Side-chain swaps in an antibody Fv modelled against a restriction endonuclease

The target is a restriction endonuclease from Pseudomonadota, possibly just one domain of it: MPKKNTNARYRTEAFERQNGRCIYCDAQMWLGGALAQRAFGEAHGIRPRAARAFKATAEHLVPRQNGGRTDRDNIAAACRLCNMRRHRRKWQLTPEQFRAHVQRRLAAGRWR

The starting Fv, with heavy (H:) and light (L:) chains each numbered sequentially, was: VH: QVQLQESGPGLVAPSQSLSITCTVSGFSLSVLNVNWVRQPPGKGLEWLGMIGYKGSTNYNSALKSRLSISKDNSKSQVFLKMNSLHTDDTARYYCARKYIGNLVYWGQGTTVTVSS VL: DIVLTQSPASLSASVGETVTITCRASGNIKSYLAWYQQKQGKSPQLLVYYNKILLDGVPSRFSGSGSGTQYSLKINSLQPDDFGSYYCQHNDPNYITFGGGTKLEIK

Modelled complex:
Amino acid sequence: MPKKNTNARYRTEAFERQNGRCIYCDAQMWLGGALAQRAFGEAHGIRPRAARAFKATAEHLVPRQNGGRTDRDNIAAACRLCNMRRHRRKWQLTPEQFRAHVQRRLAAGRWR
Amino acid sequence: QVQLQESGPGLVAPSQSLSITCTVSGFSLSVLNVNWVRQPPGKGLEWLGMIGYKGSTNYNSALKSRLSISKDNSKSQVFLKMNSLHTDDTARYYCARKYIGNLVYWGQGTTVTVSS
Amino acid sequence: DIVLTQSPASLSASVGETVTITCRASGNIKSYLAWYQQKQGKSPQLLVYYNKILLDGVPSRFSGSGSGTQYSLKINSLQPDDFGSYYCQHNDPNYITFGGGTKLEIK
Repeated sequence: MPKKNTNARYRTEAFERQNGRCIYCDAQMWLGGALAQRAFGEAHGIRPRAARAFKATAEHLVPRQNGGRTDRDNIAAACRLCNMRRHRRKWQLTPEQFRAHVQRRLAAGRWR
Repeated sequence: QVQLQESGPGLVAPSQSLSITCTVSGFSLSVLNVNWVRQPPGKGLEWLGMIGYKGSTNYNSALKSRLSISKDNSKSQVFLKMNSLHTDDTARYYCARKYIGNLVYWGQGTTVTVSS
Repeated sequence: DIVLTQSPASLSASVGETVTITCRASGNIKSYLAWYQQKQGKSPQLLVYYNKILLDGVPSRFSGSGSGTQYSLKINSLQPDDFGSYYCQHNDPNYITFGGGTKLEIK
């Protein structure tokens, strides 16, 4: 089964129940193609390329490398930036720890 | 195929309570939120509230003291209750679900008339 | 809470005309605005979301515009099927609000 189709479905469900906000940084996200990316950029006064950071992605709460499965209970919606930065870390934080980290960095003006 | 269908009492007396059931299919209430919207005859749409997939609720602040939304996931049913009815509560009542952040899936609505 | 003010409340137009409906928000809603069409006796139908994005199947003669607190829906070359009521709508994480509506009638 294509992993992309399952990830996209669960990501979209998570997006809906999260009212379009990232589980980590609370920023508004966007879904869709190039038109949605451009519209988001215009709405927030940023170029379409910079709006890519706010695209909703499928966030594995328990990462695949730690045995996390692609299922509804393990998939949340996170913006592309938060998703990438969490999974680049040498030591994985729990979702709760990572959210606290992101919120501290945002308050200091050092996340974006 | 996503479907929502409302079932309500039709006619209710003032000061009594209103109960409407939304039966859903094609998605799980344990996964997605459901919203309630009403429309008085000849008038506009008014959001009433929503129930989240984990059971939390948000209500229209003007109506919050009279509204209660609950659900039964196993029966695929969402319940709207409104107390202390006035004739101004006469409306068509809808349940609806979001897609891509917007209310896309709507029931056909059920009309409730509040009259003595 | 954000309040949406729609104008005009009603509008008469002929087939083939171009009309514009406006929606003013009480605060900056950052293009988190949708437009709905409602035919008599039917449920509302989403036309435009995120201010400018047409739902699949919506004719390109519909277009949304605006930013900040001022938004518009433009309907070019009105067709018989376009007559009905139109609502703007804003989604907040904690609530949803609708404009008062615009009834578009055939002249």

All the structures described here, and every gain, loss or tie in binding, were computed rather than measured.

The first design combined Y to Q at position H:53 with Y to Q at L:32, and it was predicted to bind more loosely than the starting Fv. H:Y53 in CDR-H2 had rested against the target's R17, and L:Y32 in CDR-L1 against its Q28 and H44. With the glutamines, the antibody could not be placed reliably. Losing broad aromatic surfaces may have been the cause, though neither swap could be blamed individually.

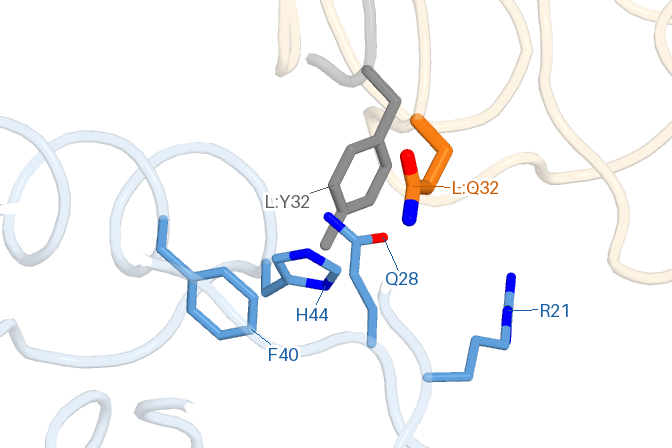
The Y to Q swap at L:32 near target R21, Q28, F40 and H44, with the old side chain gray, the new one orange and target residues blue. Dashes in these pictures mark polar contacts in a single prediction; only those that persist from model to model count as bonds in the text.

With Y to L at L:32 and I to N at L:53, the predicted hold on the target was far weaker. L:I53 in CDR-L2 had packed against A36 on a target helix, and this variant had no dependable pose. Asparagine is a poor partner for an alanine methyl group, and leucine lacks tyrosine's ring and hydroxyl, so either swap could have contributed.

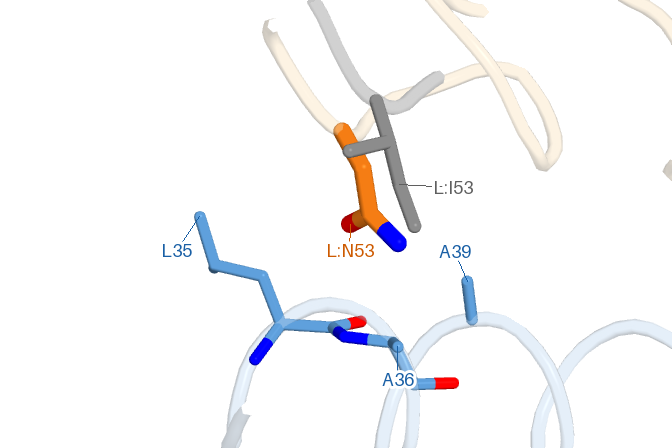
The I to N swap at L:53 beside target L35, A36 and A39.

The variant with G to S at H:101 was expected to bind about as strongly as the starting Fv. Like glycine, serine at this CDR-H3 position made a backbone hydrogen bond to the target's E16, an interaction that needs no side chain. Elsewhere, H:K98 gained a hydrogen bond to target N19, and L:Y50 to the backbone of target M29. These brought no clear benefit, and the swap was not kept.

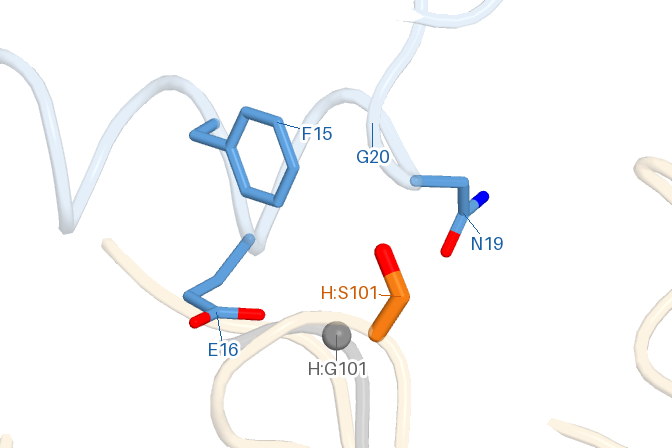
The G to S swap at H:101 among target F15, E16, N19 and G20.

For P to H at L:93, predicted binding persisted essentially unchanged. The proline in CDR-L3 had packed against R21 in a target loop, whereas histidine only grazed it. That contact apparently mattered little, and the starting Fv remained the best design so far.

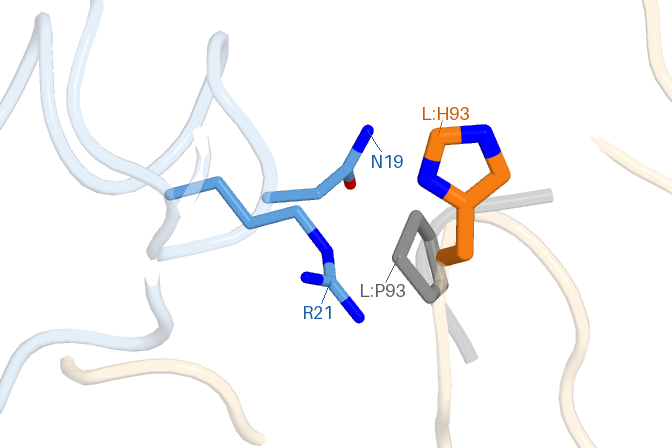
The P to H swap at L:93 near target N19 and R21.

Next came L to F at H:32 together with I to Y at L:53, giving a much looser predicted binder. H:L32 in CDR-H1 had lain against the target's helical E13 and E16, and L:I53 against its A36. No trustworthy arrangement emerged for the variant. Both swaps put rings where branched aliphatic side chains had fitted, which may have spoiled the fit at either site.

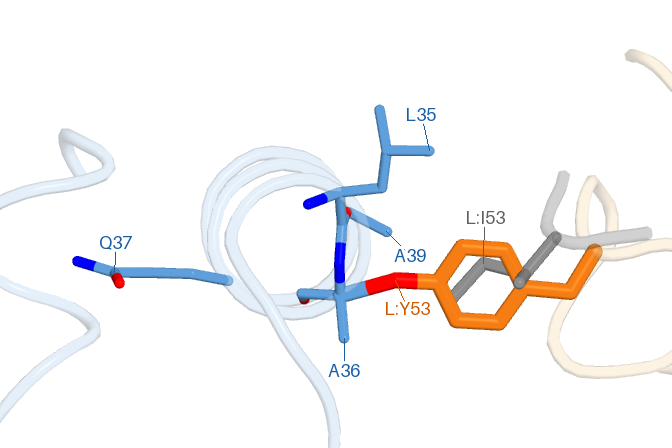
The I to Y swap at L:53 beside target L35, A36, Q37 and A39.

In the design with Y to M at H:53 and P to S at L:93, the computed grip on the target was far weaker. The old residues had met the target's R17 and R21 respectively, and the position of the new ones was uncertain. Since L:93 had already tolerated histidine, suspicion fell more on the loss of tyrosine, whose flat face suits arginine. Serine was never tested alone, however, and could have loosened its loop.

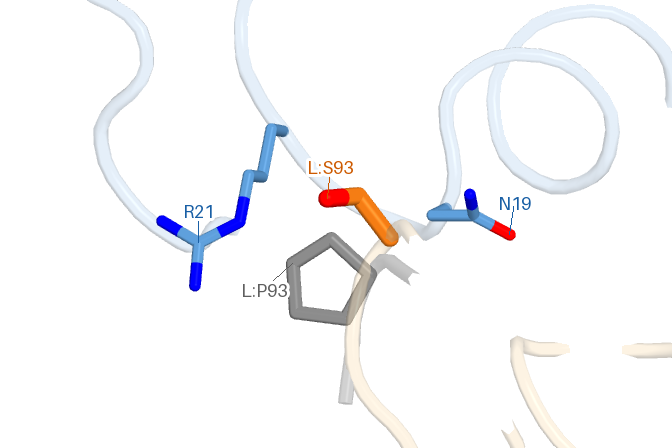
The P to S swap at L:93 near target N19 and R21.

The variant with N to W at H:33 was predicted to bind less strongly. This CDR-H1 asparagine had sat against the target's R17, and with tryptophan the complex could not be modelled with confidence. Tryptophan can stack well on arginine, but here it may have lacked the room.

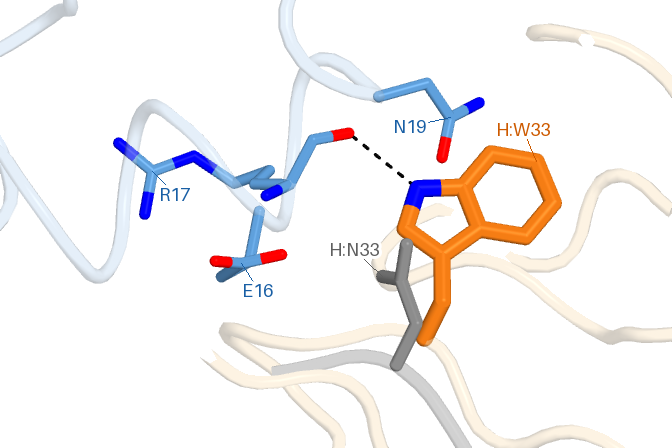
The N to W swap at H:33 near target E16, R17 and N19.

For Y to W at H:99, modelled binding deteriorated. The CDR-H3 tyrosine had only brushed the target's T12 and E16, and the tryptophan variant had no reliable pose. Such faint contacts did not explain the loss.

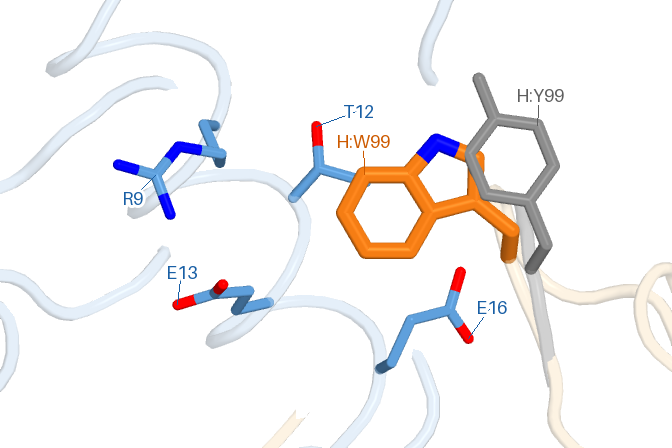
The Y to W swap at H:99 near target R9, T12, E13 and E16.

The pairing of Y to R at H:53 with I to H at L:53 produced a far looser predicted binder than the best design so far, still the starting Fv. Its placement on the target was unresolved. Arginine would have brought positive charge toward the target's R17, and histidine a polar ring toward its A36. As with the earlier swaps at these positions, giving up the original packing was a plausible cause, but the two effects could not be separated.

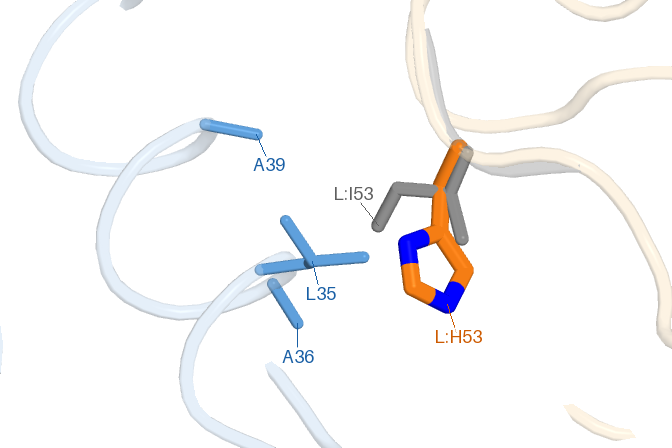
The I to H swap at L:53, with the variant laid onto the earlier design's pose, beside target L35, A36 and A39.

With V to T at H:31 and S to V at L:31, the predicted hold on the target was stronger. H:V31 had packed against the target's E13 and R72, and threonine kept only R72. L:S31 had scarcely reached the target's A43, but valine packed against it, as did the neighbouring L:K30. Better nonpolar cover for this helical alanine may have helped, although neither swap was tested alone. Both were carried forward in the new best design so far.

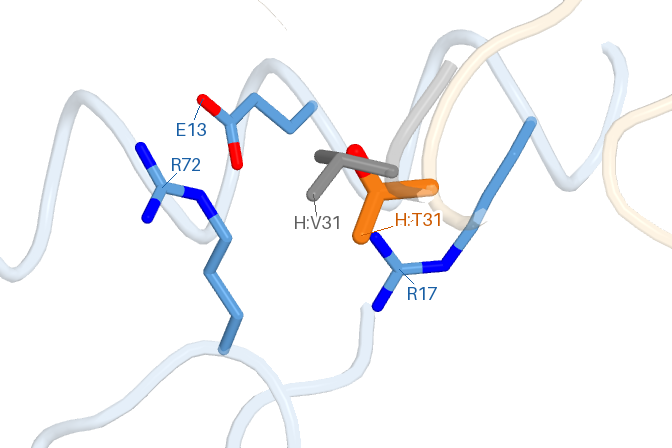
The V to T swap at H:31 near target E13, R17 and R72.

Built on that design, the variant with K to G at L:30 was expected to bind much less strongly. Lysine had packed against the target's A43, which the carbon stretch of its side chain is suited to do. With glycine there was no convincing pose, perhaps because the swap both removed that surface and made CDR-L1 more flexible.

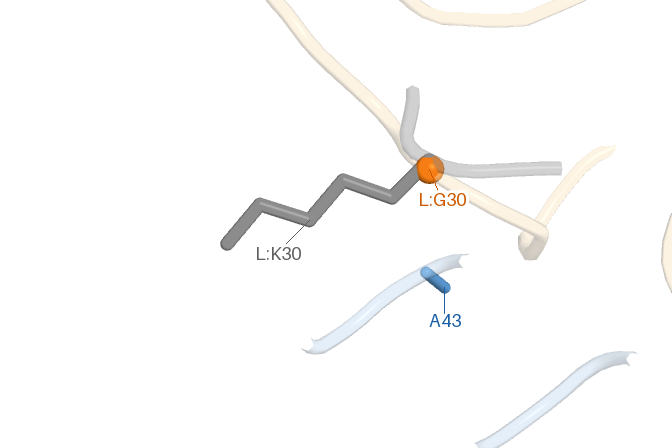
The K to G swap at L:30 beside target A43.

For L to D at H:32, computed binding deteriorated sharply. Leucine had nestled against the target's E13 and E16, and the aspartate variant could not be positioned reliably. Glutamates offer nonpolar stems as well as charged tips, and leucine seemed to fit those stems closely. Aspartate would have lost that fit and added a like charge.

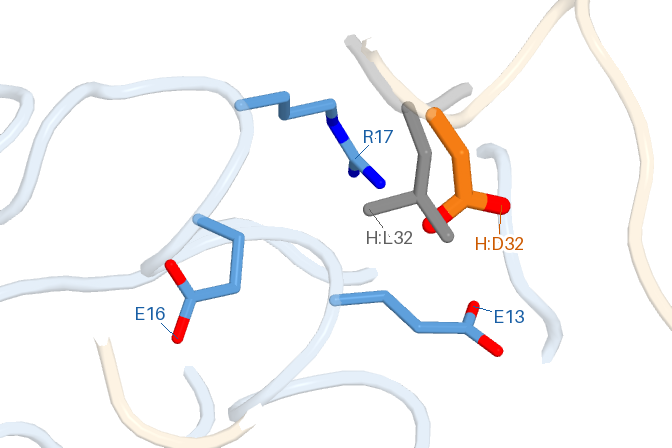
The L to D swap at H:32 near target E13, E16 and R17.

The swap evaluated next was T to Q at H:31, and the result was a tighter predicted binder than the best design so far. Threonine had simply packed against the target's R72. Glutamine kept that contact and added hydrogen bonds to target R17 and D73, including a backbone bond with R17. Its longer reach, and an amide that both donates and accepts hydrogen bonds, probably suited this charged patch better than valine or threonine had. The swap was carried forward.

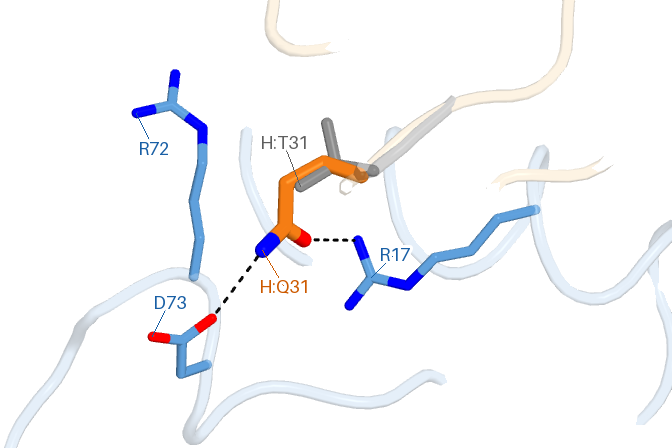
The T to Q swap at H:31 among target R17, R72 and D73.

In the design with L to Y at H:32 and Y to F at L:32, the modelled hold on the target was far weaker. H:L32 had still been packed against the target's E13 and E16, while L:Y32 had by now formed a hydrogen bond to its H44. The variant gave no dependable pose. Phenylalanine lacks the hydroxyl for such a bond, and tyrosine is bulkier than leucine, so both swaps were suspects.

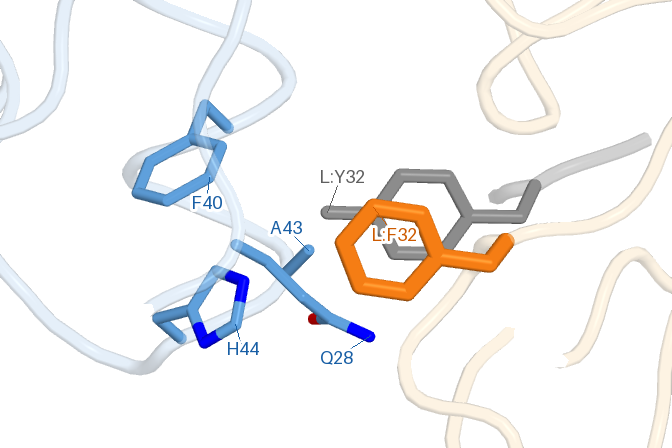
The Y to F swap at L:32 near target Q28, F40, A43 and H44.

The variant with only L to Y at H:32 was predicted to bind far less strongly than the best design so far. Leucine's packing on the target's E13 and E16 again gave way to an uncertain pose, suggesting a site too snug for a ring. This swap was enough to account for the preceding loss, which left the cost of phenylalanine at L:32 unknown.

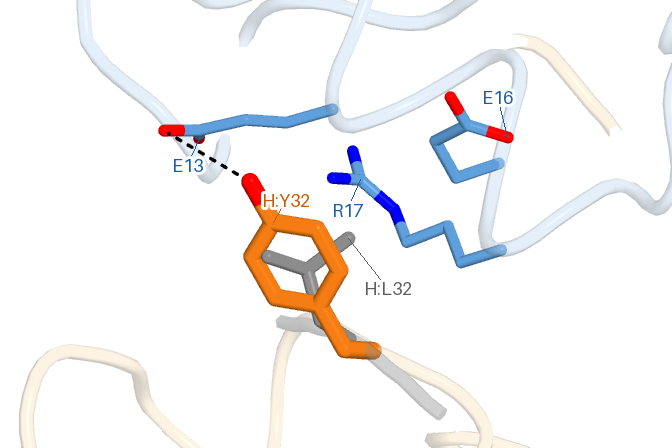
The L to Y swap at H:32 near target E13, E16 and R17.

For L to Y at H:32 combined with Y to G at H:99, predicted binding fell steeply. H:Y99 had by this stage been packing against the target's T12, close to where H:L32 met E13 and E16. No reliable complex was obtained. Removing one ring did not make up for adding the other, and the glycine's own effect could not be judged.

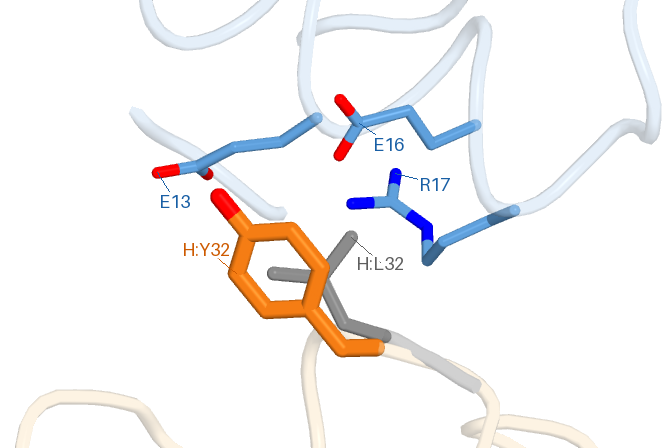
The L to Y swap at H:32, from the design that also had glycine at H:99, near target E13, E16 and R17.

Putting I to Y at H:100 together with N to F at L:94 gave a tighter predicted binder than the best design so far. H:I100 in CDR-H3 had made a backbone hydrogen bond to the target's E16. Tyrosine preserved it and also packed against target T12 and L31, bridging a helix and a loop. In CDR-L3, L:N94 had had no lasting contact, and phenylalanine only skimmed target N19. The contacts pointed to tyrosine as the likelier contributor, but no variant isolated it. Both swaps were kept.

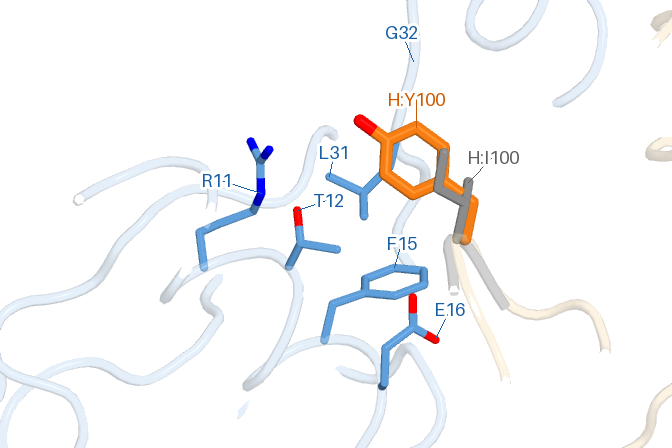
The I to Y swap at H:100 among target R11, T12, F15, E16, L31 and G32.

That design, carrying H:Q31, H:Y100, L:V31 and L:F94, was the best overall. It was predicted to bind far better than the starting Fv, with moderate confidence in its modelled interface.

Its sequence was: VH: QVQLQESGPGLVAPSQSLSITCTVSGFSLSQLNVNWVRQPPGKGLEWLGMIGYKGSTNYNSALKSRLSISKDNSKSQVFLKMNSLHTDDTARYYCARKYYGNLVYWGQGTTVTVSS VL: DIVLTQSPASLSASVGETVTITCRASGNIKVYLAWYQQKQGKSPQLLVYYNKILLDGVPSRFSGSGSGTQYSLKINSLQPDDFGSYYCQHNDPFYITFGGGTKLEIK

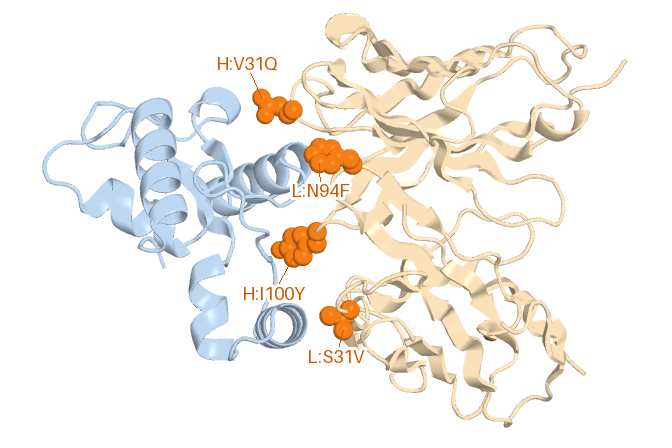
The whole final complex, with the target pale blue, the binder pale orange and side chains that differ from the start as orange spheres.

On the heavy chain, the predictions favored a close fit along the target helix bearing T12, E13, E16 and R17. That meant leucine at H:32, tyrosines at H:53 and H:99, and a compact asparagine at H:33, which ended up hydrogen bonded to the backbone of target E16. The backbones of H:100 and H:101 also held E16, with room for a ring at H:100 and for glycine or serine at H:101. The clearest gain from a single swap came from a long, neutral, polar side chain at H:31, reaching the target's R17, R72 and D73.

On the light chain, they favored nonpolar packing along the target's alanine-rich helix: L:I53 on L35 and A36, L:Y50 on A36 and A39, and L:K30 and L:V31 on A43. L:Y32 added packing on target Q28 and A43 and a hydrogen bond to H44. The evidence for keeping H:Y53, L:Y32 and L:I53 came only from paired swaps, so it was less firm. The changes to avoid, by these predictions, were a ring or an acid at H:32, tryptophan at H:33 or H:99, and glycine at L:30.